Redesigning a Minibinder Interface on the Bifunctional Protein PyrR

The surface covered here is mixed and largely polar. Helices supply acidic, basic and amide side chains around a small greasy patch, and neighbouring strands and loops add an exposed isoleucine, a proline and an acidic cluster. It belongs to PyrR, the bacterial regulator of pyrimidine genes that also acts as a uracil phosphoribosyltransferase. The binder is a 75-residue minibinder. Structures and binding outcomes alike are computed here, not measured.

Target, PyrR: MSERIIMDEAAIQRTVTRMAHEILEYNKGTENLVLLGIKTRGEFLAIRIQDKINQIEQKIVPTGTIDITHFRDDIEIANKQITQDAIEIDADINDKVVIIIDDVLYTGRTVRASLDAILLHSRPIKIGLAALVDRGHRELPIRADFVGKNIPTSKEESVLVYLNEKDSQNAVIIE
Starting binder: SLKEKIEKELKEIAREHGYKKVKVRIYNSEPDSESLKNSKEFKIQPIEGKTAYALKIVKDEDGKYVRVQLYLSVN

Predicted structure:
């Protein structure tokens, strides 16, 4: 077994804190800022970032989720499912700065599906992307505006993100 | 239950601040000590005059943290 720990719990915490500060600097505060976490682990990361922003600015940033299960570009179903509302958030995202939060940026296809889901029924001013890990191997011209850690990998390697909210540990590993 | 306690608290908050509708979302949470300190009580944050956002982090019966998010509206 050749498992490598890339980020332990403390590293994840420091990285989430740094990314929260970067997002705030980019937006010049919290005004018009909205966070959307891609389910499942992007949701937990978005909530952690929301908590850090509340700690830093004493402001609650509207935060919700994207479920891209029905927006996959699988030929059999994807185009017919594009009309379903994958976004769960209790705030208006029109004319807002929306930051998508994902755990791992790989091919870019999950992010493309997320953009489709957002733009189906809304018109943000701007959409940005935050990813805890960029592992390379992009197949689309999609890059994160906020990156936790750049980890070049081979295609045979897997990047696994464990978050205590679901996984009973906090770690990023390569195996 | 935690859900029943939250719903009772929500009705009081809505009445005190003149909101008619409250939507509640509950998420699993992994707060640090400063996040807990800042989220012990609901703080009503108006968004667009007729709506507001609030959140609170609590422990459930199993000792696990959950985040309770409120969306409040006059309609």
């Amino acid at each position: 077994m050749s498992e490598r720990i890339i980020m332990d719990e403390a590293a994840i915490q420091r990285t989430v804190t740094r990314m929260a500060h970067e997002i705030l600097e980019y937006n010049k505060g919290t005004e018009n800022l909205v966070l959307l976490g891609i389910k499942t682990r992007g949701e937990f990361l978005a909530i952690r970032i929301q908590d850090k922003i509340n700690q830093i600015e004493q402001k609650i940033v509207p935060t919700g989720t994207i479920d891209i299960t029905h927006f996959r570009d699988d030929i059999e179903i994807a185009n017919k499912q594009i009309t379903q509302d994958a976004i769960e958030i209790d705030a208006d995202i029109n004319d807002k700065v929306v930051i998508i939060i994902d755990d791992v940026l790989y091919t870019g296809r999950t992010v493309r599906a997320s953009l489709d889901a957002i733009l189906l029924h809304s018109r943000p001013i701007k959409i940005g992307l935050a990813a805890l890990v960029d592992r390379g191997h992009r197949e689309l011209p999609i890059r994160a505006d906020f990156v936790g850690k750049n980890i070049p990998t081979s295609k045979e390697e897997s990047v696994l993100v464990y978050l205590n909210e679901k996984d009973s540990q906090n770690a990023v590993i390569i195996e | 239950s935690l859900k029943e306690k939250i719903e009772k608290e929500l009705k009081e908050i809505a009445r005190e601040h003149g909101y008619k509708k409250v939507k509640v979302r509950i998420y699993n949470s992994e707060p640090d000590s400063e996040s807990l300190k800042n989220s012990k009580e609901f703080k009503i944050q108006p968004i667009e005059g007729k709506t507001a956002y609030a959140l609170k982090i609590v422990k459930d019966e199993d000792g696990k943290y959950v985040r309770v998010q409120l969306y409040l509206s006059v309609n």

On the target, E43, I47, R48, Q50, D51, K52, N54 and Q55 lie in helices, I60 and P62 in a loop, and E88 and D90 in another loop. The binder meets them mostly through its strands, the loop at residues 28 to 32 and its second helix. Each step below is compared with the working design, the best found so far.

Step 1. The mutations are D32->W, E34->W and E48->A. In the binder's loop, D32 hydrogen-bonds target Q13 and forms a salt bridge with K52. E34, in helix 2, rests on Q55, and E48, in strand 2, pairs with K96 although D92 is near. The D32->W, E34->W, E48->A form of the binder is predicted to grip the target far less tightly, so the working design stays. The model gives no trustworthy pose from which to read new contacts. Losing two acids that pair with lysines may contribute, but the three mutations cannot be separated.

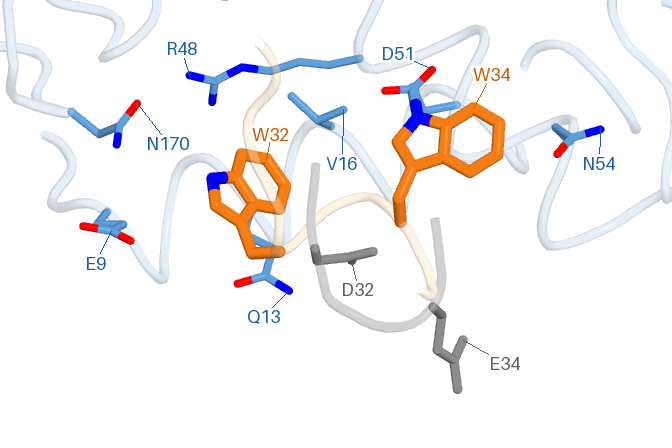
Close-up of D32->W and E34->W, with the old side chains gray, the new ones orange and target residues including Q13, R48, D51 and N54 blue. In every panel, a dashed line is a polar contact in that particular model; the text goes by what most predictions agree on, which may be fewer bonds.

Step 2. The mutations are R67->N and Q69->E, both in strand 4. R67 lies against target I47, hydrogen-bonds Q50 and forms a salt bridge with D51; Q69 also hydrogen-bonds Q50. As a result of R67->N and Q69->E, predicted affinity falls sharply, and the working design is kept. The new interface cannot be read with confidence. A likely factor is charge: the pair removes a positive side chain beside D51 and adds a negative one nearby.

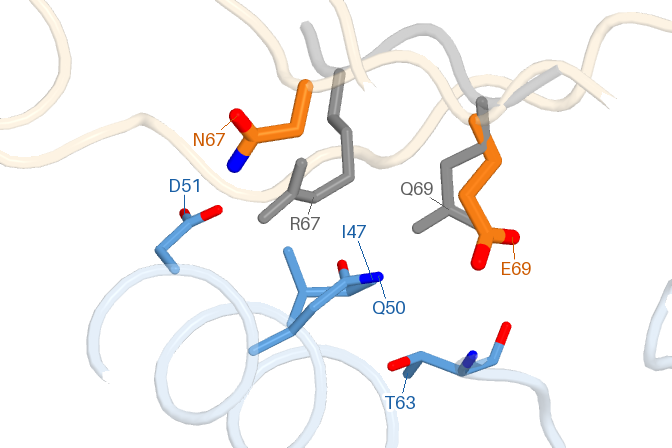
Close-up of R67->N and Q69->E, the variant laid onto the earlier design's pose, with target I47, Q50, D51 and T63.

Step 3. The mutations are E30->N and N38->R. Loop residue E30 touches target R48, N164 and E165 and hydrogen-bonds N164, but sits near the like-charged E9. N38, in helix 2, only grazes N54 and Q55. If E30->N and N38->R are made, binding to the target is likely to be better, and both are carried forward. N30 keeps the N164 hydrogen bond and its contact with R48 and E165, while R38 now rests on Q55. Relief of the repulsion near E9 may help, though the pair is untested apart.

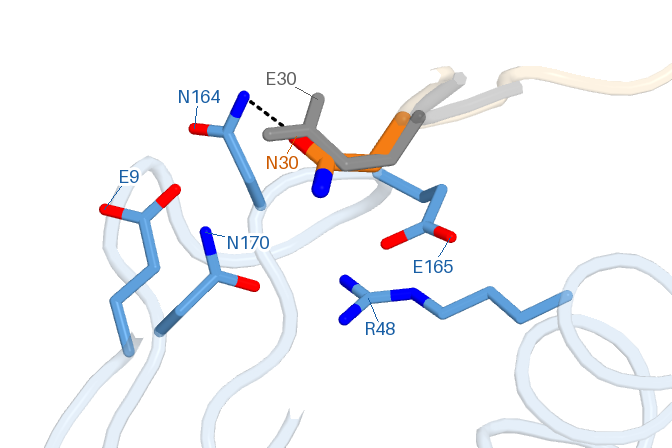
Close-up of E30->N, with target E9, R48, N164, E165 and N170.

Step 4. The mutations are K43->Q in strand 2 and Y53->L in strand 3. K43 has no lasting contact with the target; Y53 lies against I60 and P62. The K43->Q, Y53->L form of the binder is predicted to grip the target more tightly, and it becomes the working design. Q43 hydrogen-bonds N54 and touches I60, while L53 keeps the contact with I60 and P62. E48 again comes near D92. The added contacts of Q43 offer a plausible reason, with leucine still suiting a nonpolar spot.

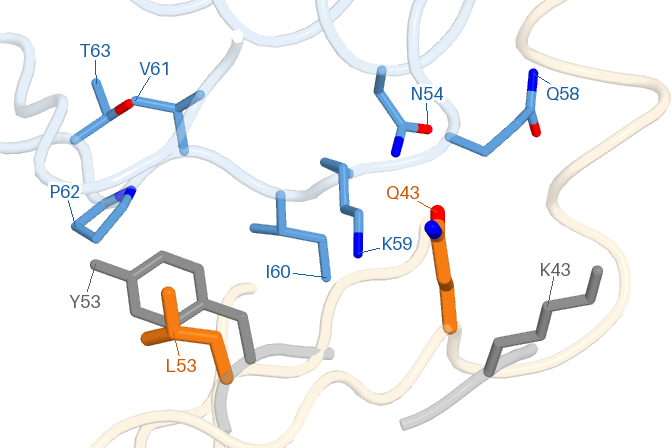
Close-up of K43->Q and Y53->L, with target residues including N54, K59, I60 and P62.

Step 5. The mutations are N28->D in strand 1, E34->K in helix 2 and L55->P in strand 3. N28 touches target E165 and hydrogen-bonds its backbone, E34 rests on Q55, and L55 covers I60. As a result of N28->D, E34->K and L55->P, affinity is expected to drop steeply, and the mutations are set aside. No reliable pose emerges. Proline fits poorly within strands, and D28 would put a negative charge near E165; either could contribute, but the trio hides the shares.

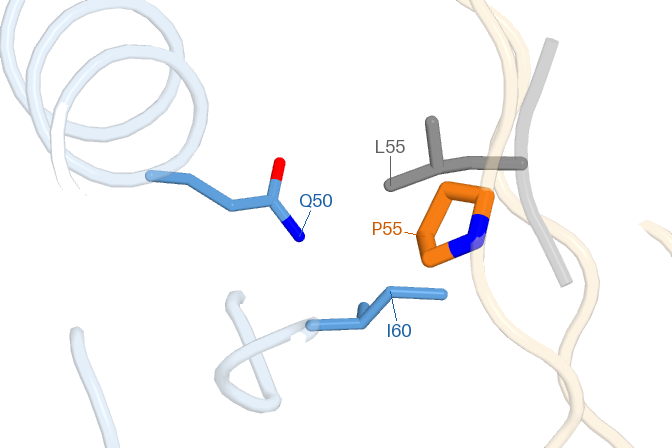
Close-up of L55->P, the variant laid onto the earlier design's pose, with target Q50 and I60.

Step 6. The mutation is S35->T. In helix 2, S35 hydrogen-bonds target D51 and Q55. If S35->T is made, binding to the target is likely to be poorer, so serine stays. T35 still touches D51 but makes neither hydrogen bond. R38 gains contact with Q58, whereas Q43 leaves I60. The lost hydrogen bonds are the likeliest cause, perhaps because the bulkier threonine fits less well.

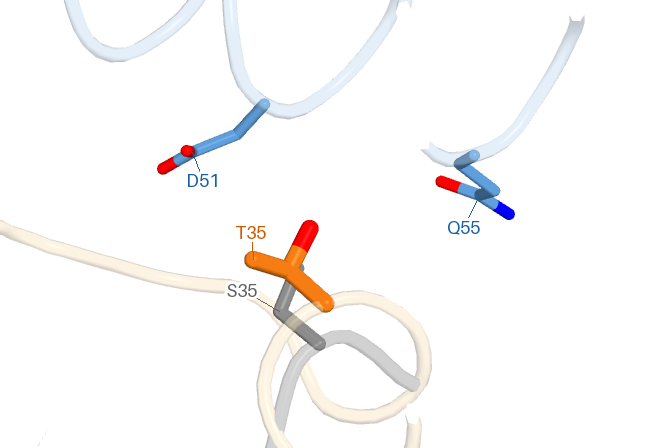
Close-up of S35->T, with target D51 and Q55.

Step 7. The mutation is L2->F, in helix 1, where L2 has no lasting contact with the target. The L2->F form of the binder is predicted to grip the target more tightly, and F2 joins the working design. The new side chain does not reach the target either, and Q43 loses its contact with I60. The contacts therefore do not explain the gain.

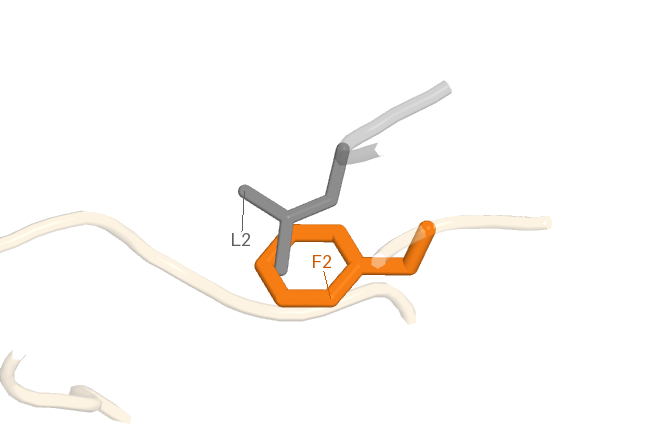
Close-up of L2->F, the old binder laid onto the new pose, with no target residue close enough to be drawn.

Step 8. The mutations are K56->N in strand 3 and Q69->I in strand 4. K56 has no lasting target contact; Q69 hydrogen-bonds Q50 and the backbone of T63. As a result of K56->N and Q69->I, predicted affinity falls by a large margin, and neither is kept. N56 stays clear of the target, and I69 only brushes I47 and Q50. Elsewhere, Q43 regains I60, but E48 loses its salt bridge with K96. That lost charge pairing may matter, though which mutation causes it is unclear.

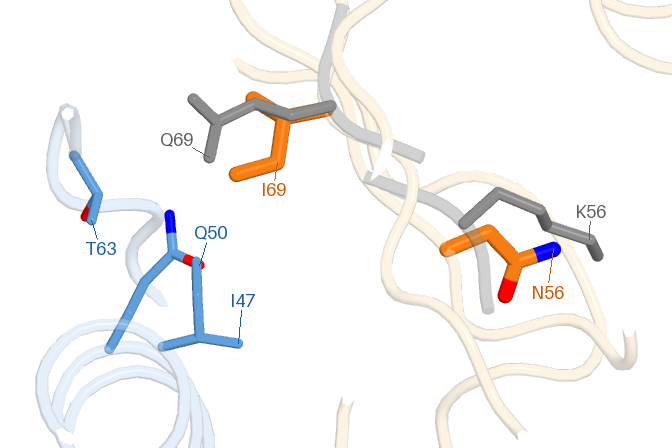
Close-up of K56->N and Q69->I, with target I47, Q50 and T63.

Step 9. The mutations are S35->T, G49->E and Q69->I. S35 hydrogen-bonds target Q55, loop residue G49 touches nothing on the target, and Q69 hydrogen-bonds Q50 and the backbone of T63. If S35->T, G49->E and Q69->I are made, binding to the target is likely to be much poorer, and the working design stands. T35 keeps the Q55 hydrogen bond and touches D51, E49 makes no lasting contact, and I69 makes only slight ones. Y71 picks up a hydrogen bond to the backbone of T63. The lost polar contacts of Q69 may play a part, but the trio does not isolate them.

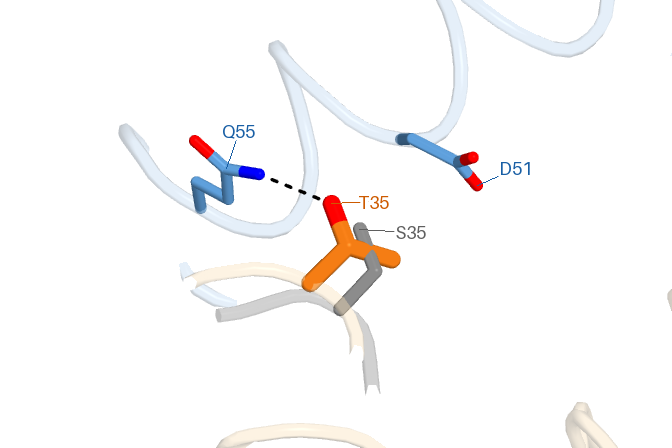
Close-up of S35->T, with target D51 and Q55.

Step 10. The mutations are S35->T and R38->F, both in helix 2. S35 hydrogen-bonds target Q55; R38 hydrogen-bonds N54 and lies against N54, Q55 and Q58. The S35->T, R38->F form of the binder is predicted to grip the target far less tightly, and it is dropped. T35 touches D51 without a hydrogen bond, and F38 keeps only N54 and Q58. D32 exchanges a hydrogen bond with Q55 for one with Q13, and Y71 leaves A91. Phenylalanine cannot hydrogen-bond through its side chain, a probable handicap among amides.

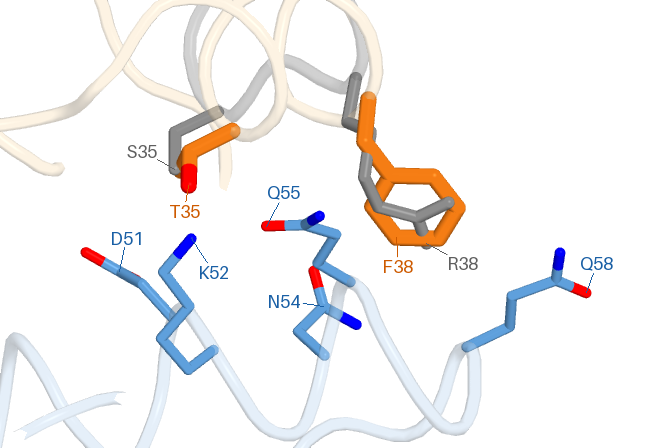
Close-up of S35->T and R38->F, with target D51, K52, N54, Q55 and Q58.

Step 11. The mutation is I6->V, in helix 1, at a position with no lasting target contact. As a result of I6->V, predicted affinity holds, about level with before, and the working design keeps I6. V6 does not touch the target either. Exchanging one aliphatic side chain for a slightly smaller one away from the interface plausibly changes little.

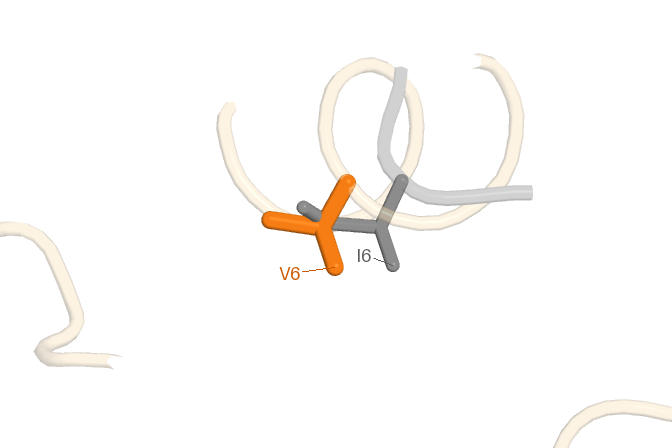
Close-up of I6->V, with no target residue close enough to be drawn.

Step 12. The mutation is R25->W. In strand 1, R25 forms salt bridges with target E88 and D90 and lies against both. If R25->W is made, binding to the target is likely to be much poorer, so arginine remains. W25 still touches E88 and D90, but the salt bridges are gone. The likely reason is that an uncharged ring cannot replace a positive charge between two acids.

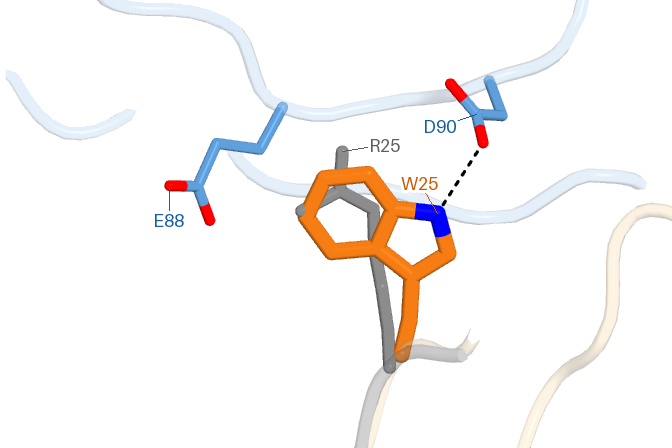
Close-up of R25->W, with target E88 and D90.

Step 13. The mutation is Q45->E. In strand 2, Q45 touches target K59 and I60 and hydrogen-bonds the backbone of I60. The Q45->E form of the binder is predicted to grip the target less tightly, and glutamine is retained. E45 gains a salt bridge with K59 and still touches I60, but loses the backbone hydrogen bond. The new charge pairing apparently does not make up for that loss.

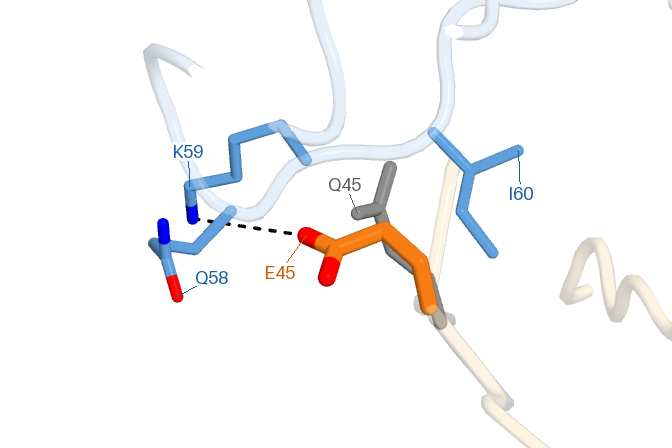
Close-up of Q45->E, with target Q58, K59 and I60.

Step 14. The mutations are D32->E and R38->Y. D32 forms a salt bridge with target K52 and hydrogen-bonds Q55; R38 hydrogen-bonds N54 and lies against N54, Q55 and Q58. As a result of D32->E and R38->Y, affinity is expected to fall greatly, and the working design is unchanged. E32 keeps K52 and reaches V16 and R48, but Y38 has no lasting contact. S33 and Q43 gain hydrogen bonds, to D51 and to the backbone of Q58, while N30 loses its own with N164. The emptied contact at position 38 is a likely contributor.

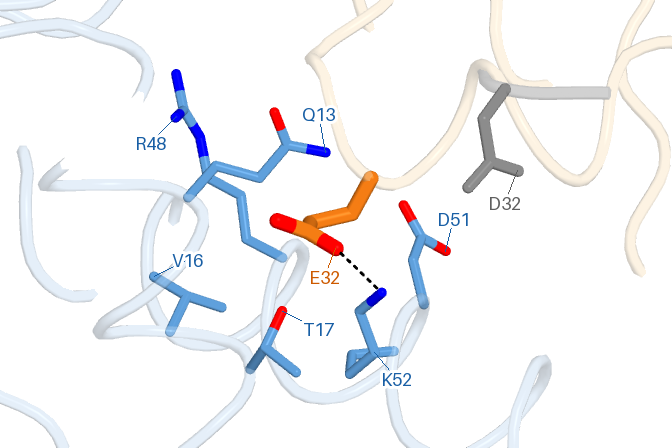
Close-up of D32->E, the old binder laid onto the new pose, with target residues including V16, R48, D51 and K52.

Step 15. The mutation is R38->E, replacing the same arginine and its contacts with target N54, Q55 and Q58. If R38->E is made, binding to the target is likely to be much poorer, so R38 stays. E38 has no lasting contact. D32 gives up its salt bridge with K52 and moves beside the like-charged E9, while N30 loses N164 and E165. Loss of the arginine's contacts, together with this new repulsion, probably accounts for much of the decline.

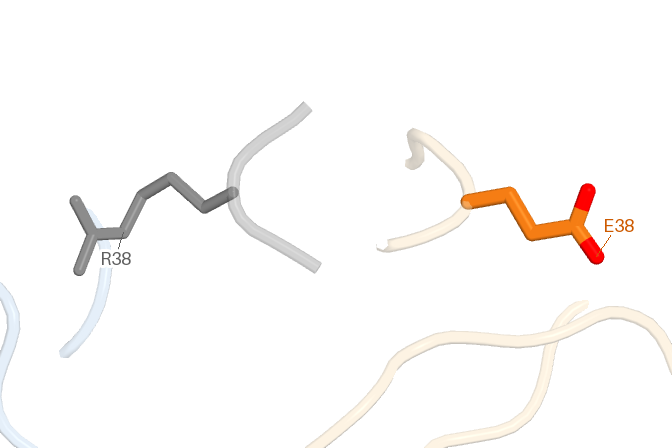
Close-up of R38->E, the old binder laid onto the new pose, with no target residue close enough to be drawn.

Step 16. The mutations are S29->I, F42->L and Q69->I. Loop residue S29 only grazes target E165, F42 in another loop touches nothing lasting, and Q69 hydrogen-bonds Q50 and the backbone of T63. The S29->I, F42->L, Q69->I form of the binder is predicted to grip the target more tightly, and all three are carried forward. I29 now covers I47 and D51, L42 remains without contact, and I69 only skims I47, Q50 and T63. N30 trades its N164 hydrogen bond for one from its own backbone to E165. Nonpolar contact between I29 and I47 is a reasonable explanation, though not an isolated one.

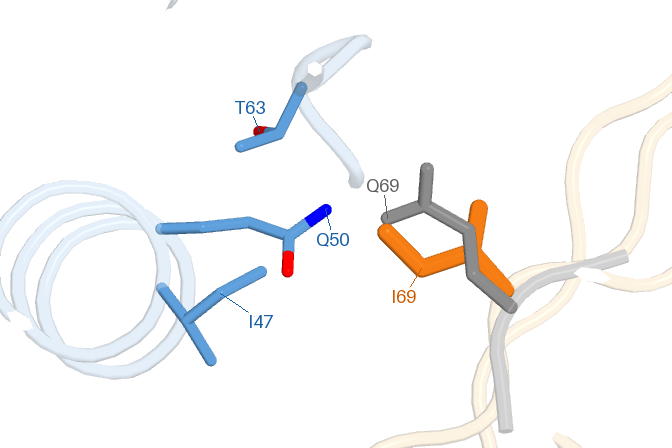
Close-up of Q69->I, with target I47, Q50 and T63.

Step 17. The mutations are S35->Y and L53->F. S35 hydrogen-bonds target D51 and Q55; L53 lies against I60 and P62. As a result of S35->Y and L53->F, predicted affinity drops heavily, and the working design stays. Y35 touches D51 without a hydrogen bond, while F53 keeps I60 and P62 and adds A91. K23 gains a salt bridge with D90, but N28 loses E165 and I29 leaves I47. The larger side chains may disturb neighbouring contacts, but the pair does not show which one is responsible.

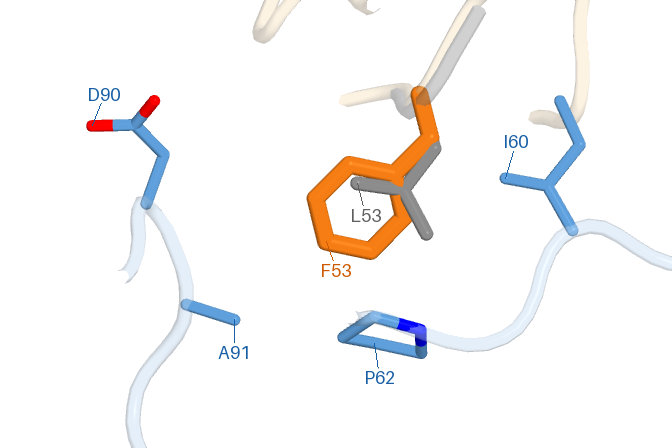
Close-up of L53->F, with target I60, P62, D90 and A91.

Step 18. The mutations are R38->N and Q45->W. R38 hydrogen-bonds the side chain and backbone of target N54 and lies against N54, Q55 and Q58; Q45 touches K59 and I60 and hydrogen-bonds the backbone of I60. If R38->N and Q45->W are made, binding to the target is likely to be much poorer, and neither is adopted. N38 only grazes Q55 and Q58, and W45 keeps K59 and I60 without the hydrogen bond. The shorter, uncharged N38 and the lost polar contact at 45 may both contribute.

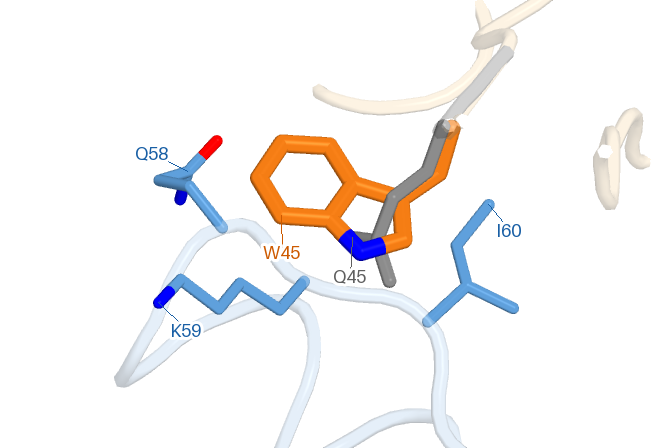
Close-up of Q45->W, with target Q58, K59 and I60.

The best design overall is the one from step 16. It carries L2->F, S29->I, E30->N, N38->R, F42->L, K43->Q, Y53->L and Q69->I, and is predicted to bind far better than the starting binder.

Final binder: SFKEKIEKELKEIAREHGYKKVKVRIYNINPDSESLKRSKELQIQPIEGKTALALKIVKDEDGKYVRVILYLSVN

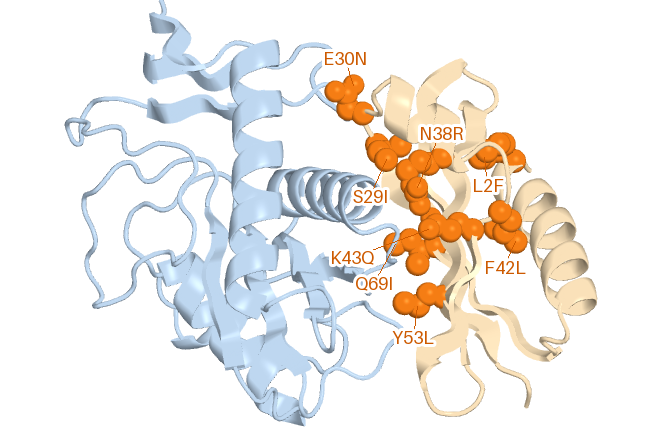
The whole final complex, with the target pale blue, the binder pale orange and the side chains that differ from the start shown as orange spheres.

What this target wants from a binder, as far as the predictions go, is polar and charged side chains matched to its own, with small nonpolar contacts between them. The clearest cases come from mutations made alone. They favor arginine at 25, facing E88 and D90, and arginine at 38, beside N54, Q55 and Q58; phenylalanine, tyrosine and asparagine at 38 also fare badly, though always in company. They favor serine at 35, near D51 and Q55, and glutamine at 45, which reaches the backbone of I60.

Other lessons are less certain, because the mutations came together. Leucine at 53 suits I60 and P62, and isoleucine at 29 suits I47. Asparagine at 30 avoids a negative charge near E9, and glutamine at 43 can reach N54. Keeping D32 near K52, E48 near K96 and R67 near D51 looks prudent. Position 69 stays open, since isoleucine there appears in both better and worse combinations.

The predictions advise against giving up a matched charge for an aromatic ring, placing acids beside the target's acids, or adding bulk at 35. They also suggest that positions away from the interface deserve attention: L2->F helps without touching PyrR, for reasons the contacts do not reveal.